# A minibinder against S-adenosyl-L-methionine hydrolase

The binder covers a patch where a helix lies beside several strands on S-adenosyl-L-methionine hydrolase from unclassified Melnykvirinae. All structures and binding outcomes here are predictions from modeled complexes, not measurements.

The target, possibly one domain of the protein: MLNRIYVVISAELSTLNAADNDGRSDDLLRRLNGRFDSSCVDAVQGCYKGTLERSFVVQCKDHLDVGAVHRFAKEFSQESILLVDSRRTAFLLYTDSLKMERLGHLYTQYDQPTTDAWTYNADSGTYFYVV

The 67-residue starting binder: SEEKKFLNEAEKFLKEVMKTTKSKEIKEEAEYDFILLQAFRNNISEYPEESLKFLKSRVAALKRKVQ

This is the structural model for those sequences.
């Protein structure tokens, strides 16, 4: 039986302007589509305290797929990626140390959450957040 | 326990390989195995006995490659 894992990855850096970050996000999407079927990659919009960030949700069929996303995160200088297991438990996987930090539980809803951090998937019309 | 001892020893081994190897292929294998180990420690797998057996097999194979 396959153990479905979702990984959330960004290419953005807070030190770069929007145009540079859009270019990085376009590059990451091209790399993801080169490694994963396009049906496994969703473009999403993250928000933390009102600051928007482009991100991608990658449907991984196993931990080897997670390793591939981890390598992309290293190439784009990301400190961590978000990993969500089949029980909707959310973890941060740190790119350098490969430590996992348990964050809590992922919730989805149709209404915009009131939490400081959330992510929106326009294709499904849903928000998700972790508590 | 024997399981905890294996996990601790495997973690040390994988970290050493990732730190010291000059082979990109070997480093990537060690990183994959380390992610599997971390997933096991965090109870991510629905089939923990099978996952542990798989991890043991991968670590043994990597040890043979780096000897």
């Amino acid at each position: 039986m396959l153990n479905r894992i979702y990984v959330v990855i960004s290419a953005e850096l807070s030190t770069l302007n929007a145009a540079d970050n859009d270019g990085r996000s376009d590059d990451l999407l091209r790399r993801l589509n080169g490694r994963f079927d396009s049906s496994c990659v969703d473009a999403v919009q993250g928000c933390y305290k009102g600051t928007l960030e482009r991100s991608f949700v990658v449907q991984c069929k196993d931990h080897l797929d997670v390793g591939a996303v981890h390598r992309f995160a290293k190439e784009f200088s990301q400190e961590s990626i978000l990993l969500v297991d089949s029980r909707r438990t959310a973890f941060l996987l740190y790119t350098d140390s490969l430590k996992m930090e348990r964050l809590g539980h992922l919730y989805t809803q149709y209404d915009q959450p009131t939490t400081d951090a959330w992510t929106y998937n326009a294709d499904s019309g849903t928000y998700f957040y972790v508590v | 326990s024997e399981e905890k001892k294996f996990l601790n020893e495997a973690e040390k081994f994988l970290k050493e390989v990732m730190k010291t190897t000059k082979s990109k292929e070997i480093k990537e294998e060690a990183e994959y195995d380390f992610i599997l180990l971390q997933a096991f420690r965090n109870n991510i797998s629905e089939y923990p006995e099978e996952s542990l057996k798989f991890l043991k097999s991968r670590v043994a194979a990597l040890k043979r490659k780096v000897q």

The binder's second helix supplies most of the interface. It runs from the target's basic R71 and K74 past L98 and M100, and the following loop reaches target I5, D85 and F91.

## The second helix and its loop

The first mutant combines F34->Y, I35->S, Q38->V and N43->Q. In the starting binder, F34 rests on target L98, and I35 on H70, L93 and L98. Q38 touches target M100 and hydrogen-bonds to the L98 backbone, while N43's backbone bonds to R87. The mutant ranks far lower, with no reliable placement on the target. Lost packing and hydrogen bonding could both contribute.

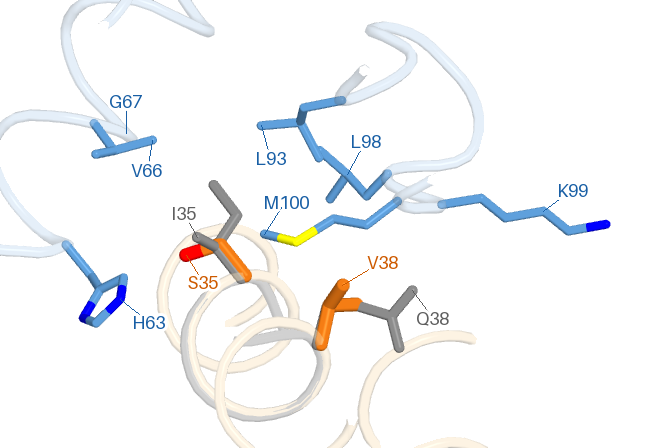
I35->S and Q38->V overlaid on the starting pose near target L93, L98 and M100, with old side chains gray, new ones orange and target residues blue. Dashes in these pictures mark polar contacts in a single prediction; the description keeps to bonds found in a majority of the models.

Next come I35->R, L36->V, N42->Y and I44->V. Besides I35's contacts, these involve L36 on target H63, N42 on F91 and M100, and I44 on I5, D85, F91 and M100. This is a much poorer predicted binder than the start, and its pose is uncertain. A charge in I35's largely nonpolar site is one suspect.

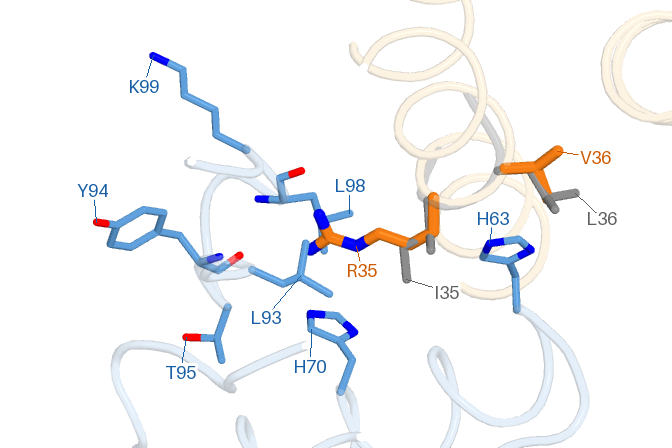
I35->R and L36->V overlaid on the starting pose near target H63, H70 and L98.

E31->H replaces a glutamate that forms a salt bridge with target K74 and touches L98. It scores far below the start and yields no convincing complex. Histidine is mostly neutral, so it probably cannot sustain the charge pairing.

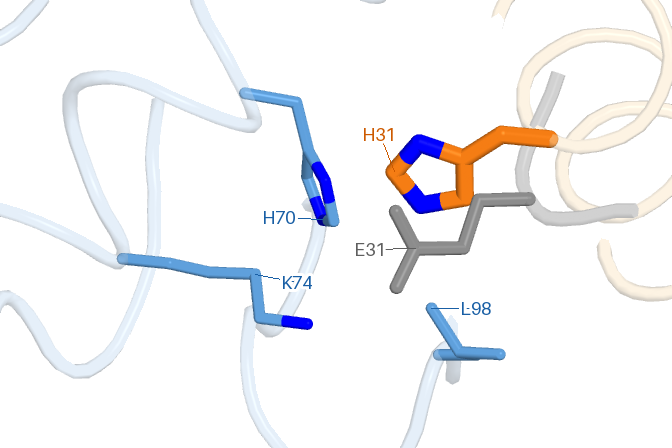
E31->H beside target H70, K74 and L98.

N42->L alters the asparagine lying against target F91 and M100. The mutant ranks much lower than the start, without a dependable pose. Leucine would seem to suit these nonpolar neighbors, so the contacts do not explain the result.

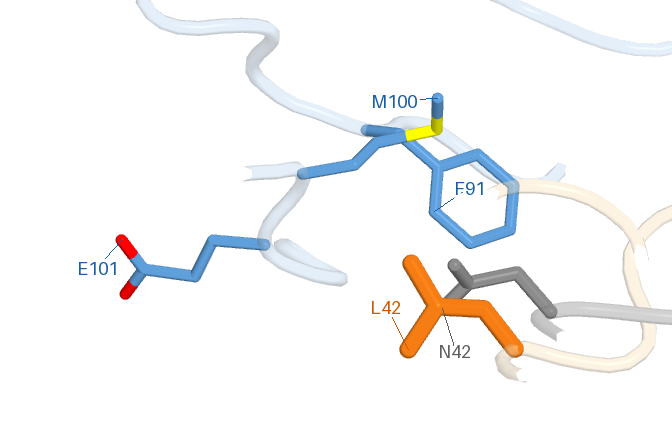
N42->L beside target F91, M100 and E101.

F34->H swaps the ring that leans on target L98. The result is a far poorer predicted binder than the start, with no settled position. A polar ring is presumably a poor partner for leucine.

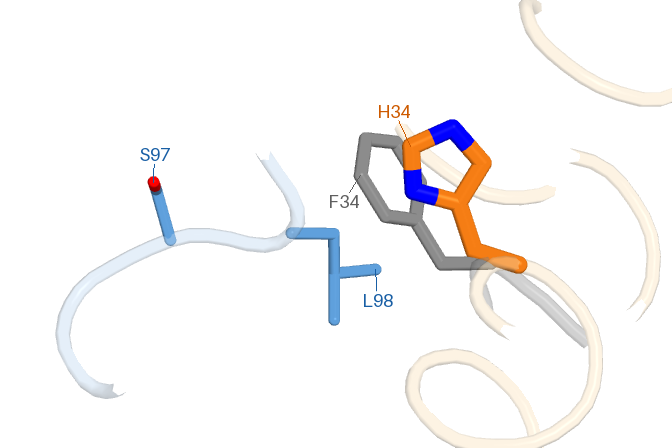
F34->H beside target S97 and L98.

A39->F enlarges an alanine that only grazes target M100. This mutant scores far above the start. The ring reaches target I5, H63, V66 and L83, apparently filling a hydrophobic pocket between helix and strands. That seems to outweigh I35 leaving target L93 and N42 leaving M100. F39 is carried forward in what is now the current lead.

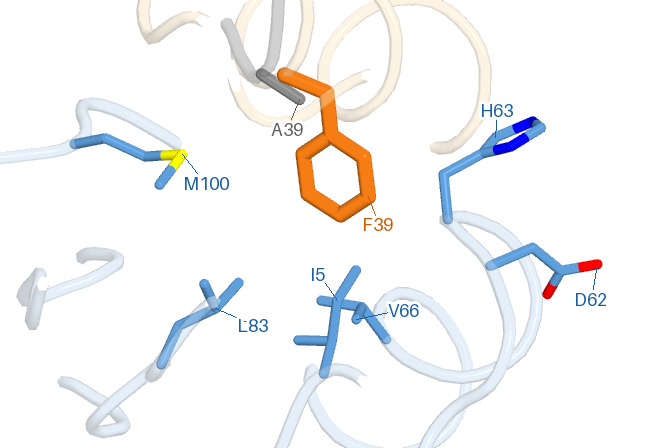
A39->F among target I5, H63, V66 and L83.

## Around the pocket between helix and strands

Y32->F, F34->Y, N42->K and N43->Q arrive together. In the current lead, Y32 lies on target L64 and G67, F34 on L98 and N42 on F91, while N43's backbone bonds to R87. The combination ranks far lower. Both rings keep their partners, and F39 gains target M100. Q43 scarcely reaches R87, but K42 takes over that backbone bond, contacts F91 and M100, and bonds to the M100 backbone. These contacts offer no clear reason for the drop.

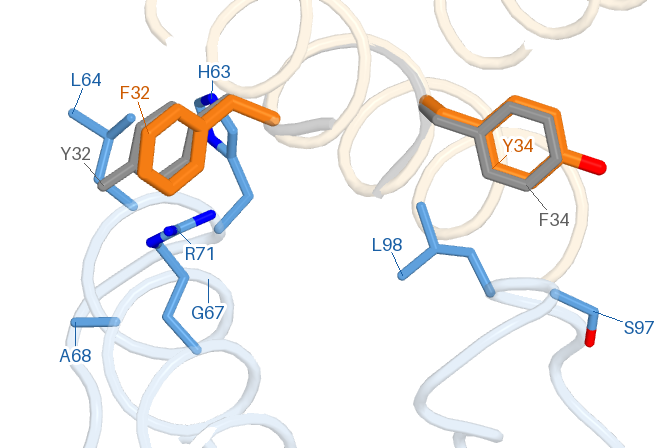
Y32->F and F34->Y near target L64, G67 and L98.

I35->V trims a side chain that now sits against target H63, H70 and L98. The mutant scores far below the current lead and cannot be placed with confidence. Only one carbon is removed, which suggests that the site needs isoleucine's full reach.

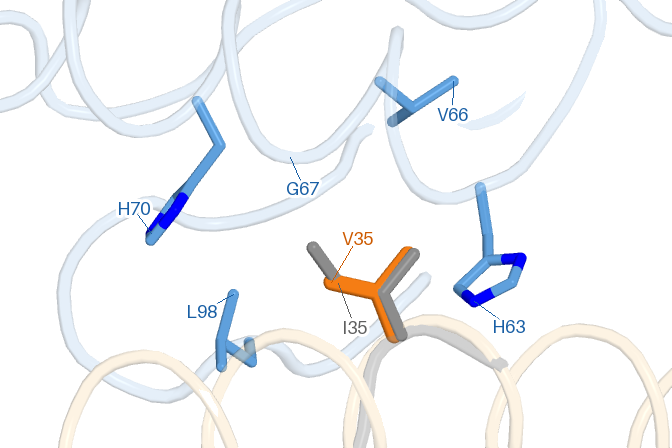
I35->V overlaid on the earlier pose near target H63, H70 and L98.

Q38->W replaces the glutamine that bonds to the target's L98 backbone and touches M100. It makes a much poorer predicted binder than the current lead. Tryptophan still meets M100, but the hydrogen bond disappears and binder I44 loses its own M100 contact. Bulk seems no substitute for a well-placed amide.

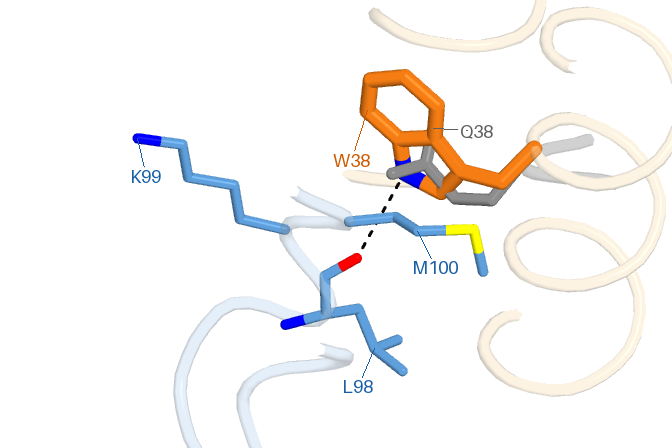
Q38->W beside target L98, K99 and M100.

I44->G removes the loop side chain nestled among target I5, D85, F91 and M100. This ranks far lower than the current lead, and no trustworthy pose emerges. Glycine probably leaves that patch uncovered and loosens the loop.

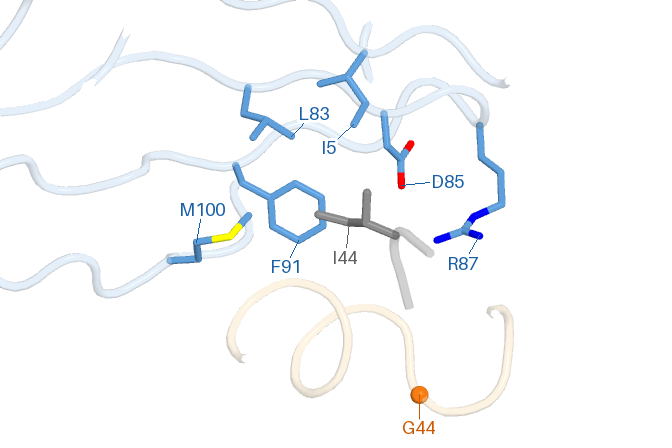
I44->G overlaid on the earlier pose near target I5, D85, F91 and M100.

## The target helix and its neighbors

Another mutant carries Y32->F, I35->S, Q38->K and N42->K. On the target, Y32 contacts L64 and G67; I35 meets H63, H70 and L98; Q38 holds L98 and M100; and N42 touches F91. The mutant scores far below the current lead, with its placement unresolved. Shortening I35 and losing the Q38 amide are plausible causes, given the single mutants at those positions.

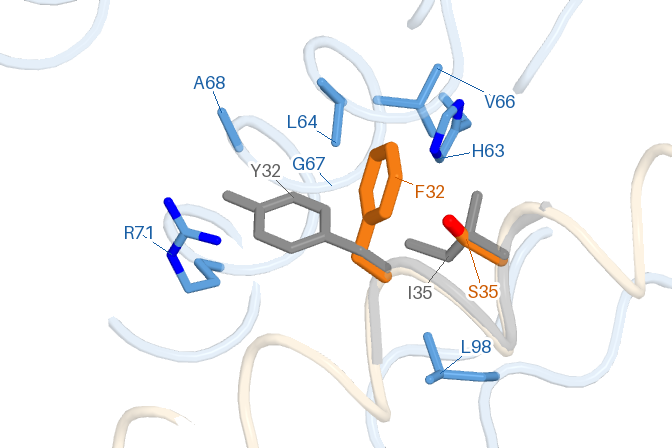
Y32->F and I35->S overlaid on the earlier pose near target H63, L64, G67 and L98.

Y32->D puts a short acid in place of the ring on target L64 and G67. It is a far better predicted binder than the current lead. D32 keeps the L64 contact and forms a salt bridge with target R71. Binder E31 now also pairs with R71 and touches H70, while I35 gains V66. This basic stretch appears to prefer a complementary charge to an aromatic ring, and D32 joins F39 in the current lead.

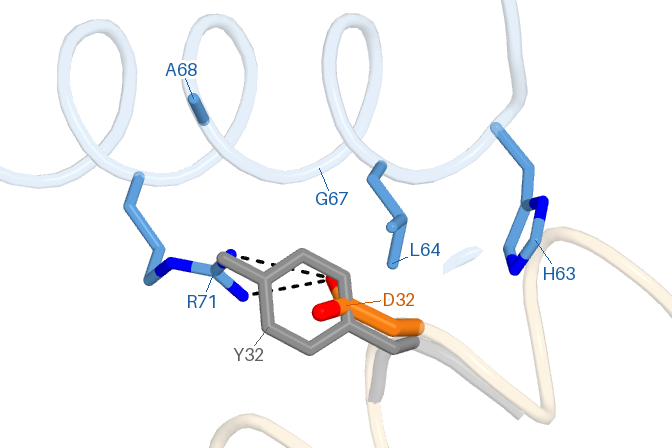
Y32->D beside target L64, G67 and R71.

E31->I, I35->L, F39->M and I44->Y span the interface. E31 pairs with target R71 and K74, I35 contacts H63, V66 and L98, F39 occupies the pocket, and I44 covers I5, D85, F91 and M100. Against the current lead, the mutant ranks much lower. I31 retains only L98, and L35 shifts to V66 and L93. M39 misses L83, Y44 misses F91 and M100, and binder E28 loses its salt bridge to R71. Although binder F54 gains H63, lost charge pairing and packing probably dominate.

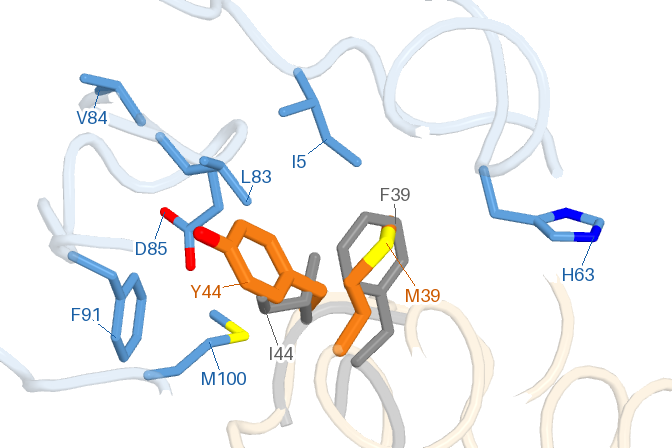
I44->Y and F39->M near target I5, H63, L83 and F91.

## The target strands and the flanks of the site

K4->E, F40->I, N42->Y and A61->S come as a set. Of the original residues, only N42 has a steady target contact, with F91. This mutant scores above the current lead and replaces it, carrying all four mutations forward. Y42 lies against target F91 and M100 and bonds to the M100 backbone, while the other three still make no steady contact. The ring may fit this surface well, but no mutant isolates it, and K42 makes similar contacts in a combination that ranks far lower.

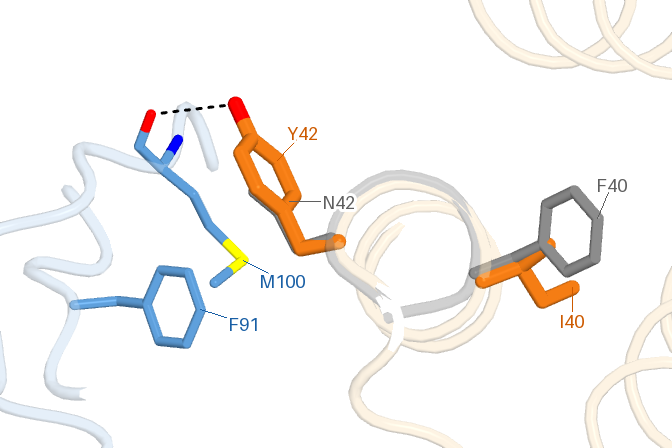
N42->Y and F40->I with target F91 and M100.

F34->L exchanges the ring on target L98 for an aliphatic side chain. The mutant ranks about level with the current lead, which keeps F34. L34 still touches L98, and binder K15 comes near the similarly charged target K99. Taken with F34->H, this suggests that nonpolar character matters more here than aromaticity.

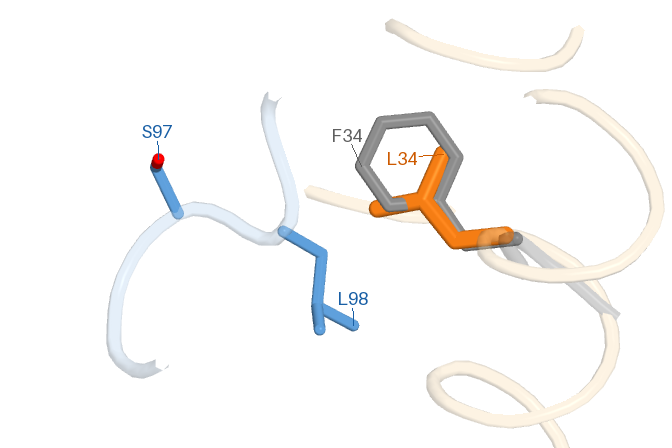
F34->L beside target S97 and L98.

I35->Y, Q38->V, I44->R and E46->K alter both helix and loop. I35 sits on target H63, V66 and L98, Q38 bonds to the L98 backbone, I44 covers the patch around F91, and E46 bonds to N3. The result is a far poorer predicted binder than the current lead, lacking a credible pose. Crowding, lost hydrogen bonds and a charge on a mostly nonpolar patch may all contribute.

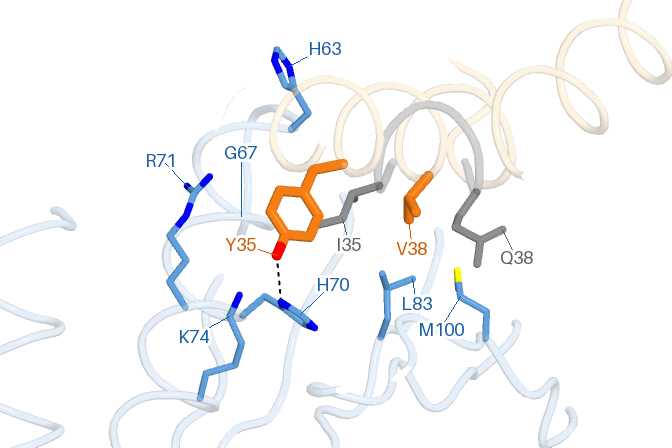
I35->Y and Q38->V overlaid on the earlier pose near target H63, H70 and M100.

E31->N, F34->V, I35->T and L36->S change the residue pairing with target R71 and K74 and the cluster covering H63, V66 and L98. This mutant scores far below the current lead. N31 only brushes the target, and binder E28 loses its R71 salt bridge. V34 and S36 keep their partners, T35 loses L98, and binder K15 gains a bond to the target's S97 backbone. Weaker charge pairing and thinner hydrophobic cover are the likely costs.

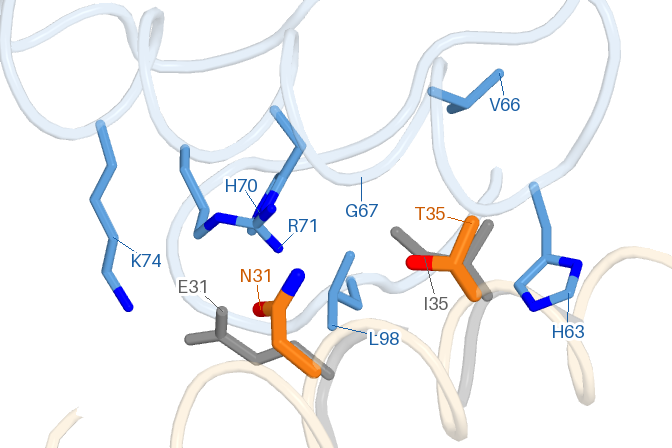
I35->T and E31->N near target H63, V66, R71, K74 and L98.

## The whole interface

The best design carries K4->E, Y32->D, A39->F, F40->I, N42->Y and A61->S. It ranks far higher than the start, and its interface is predicted with confidence.

Its sequence: SEEEKFLNEAEKFLKEVMKTTKSKEIKEEAEDDFILLQFIRYNISEYPEESLKFLKSRVASLKRKVQ

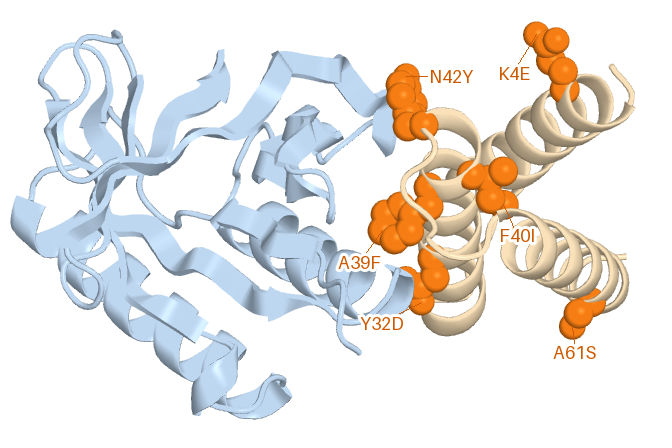
The final complex, with the target pale blue, the binder pale orange and side chains that differ from the start as orange spheres.

The predictions favor a closely fitted hydrophobic center. That means phenylalanine at binder position 39 for the target's I5, H63, V66 and L83 pocket, isoleucines at 35 and 44, and phenylalanine or leucine at 34 against target L98. They also favor acids at 31 and 32 facing target R71 and K74, and glutamine at 38 to bond with the L98 backbone. Tyrosine at 42 appears compatible with target F91 and M100, though its own contribution is uncertain.

The models argue against shrinking 35 or 44, leaving the pocket at 39 empty, or removing the charge at 31. They likewise disfavor histidine at 34, tryptophan at 38 and, at least in the starting design, leucine at 42.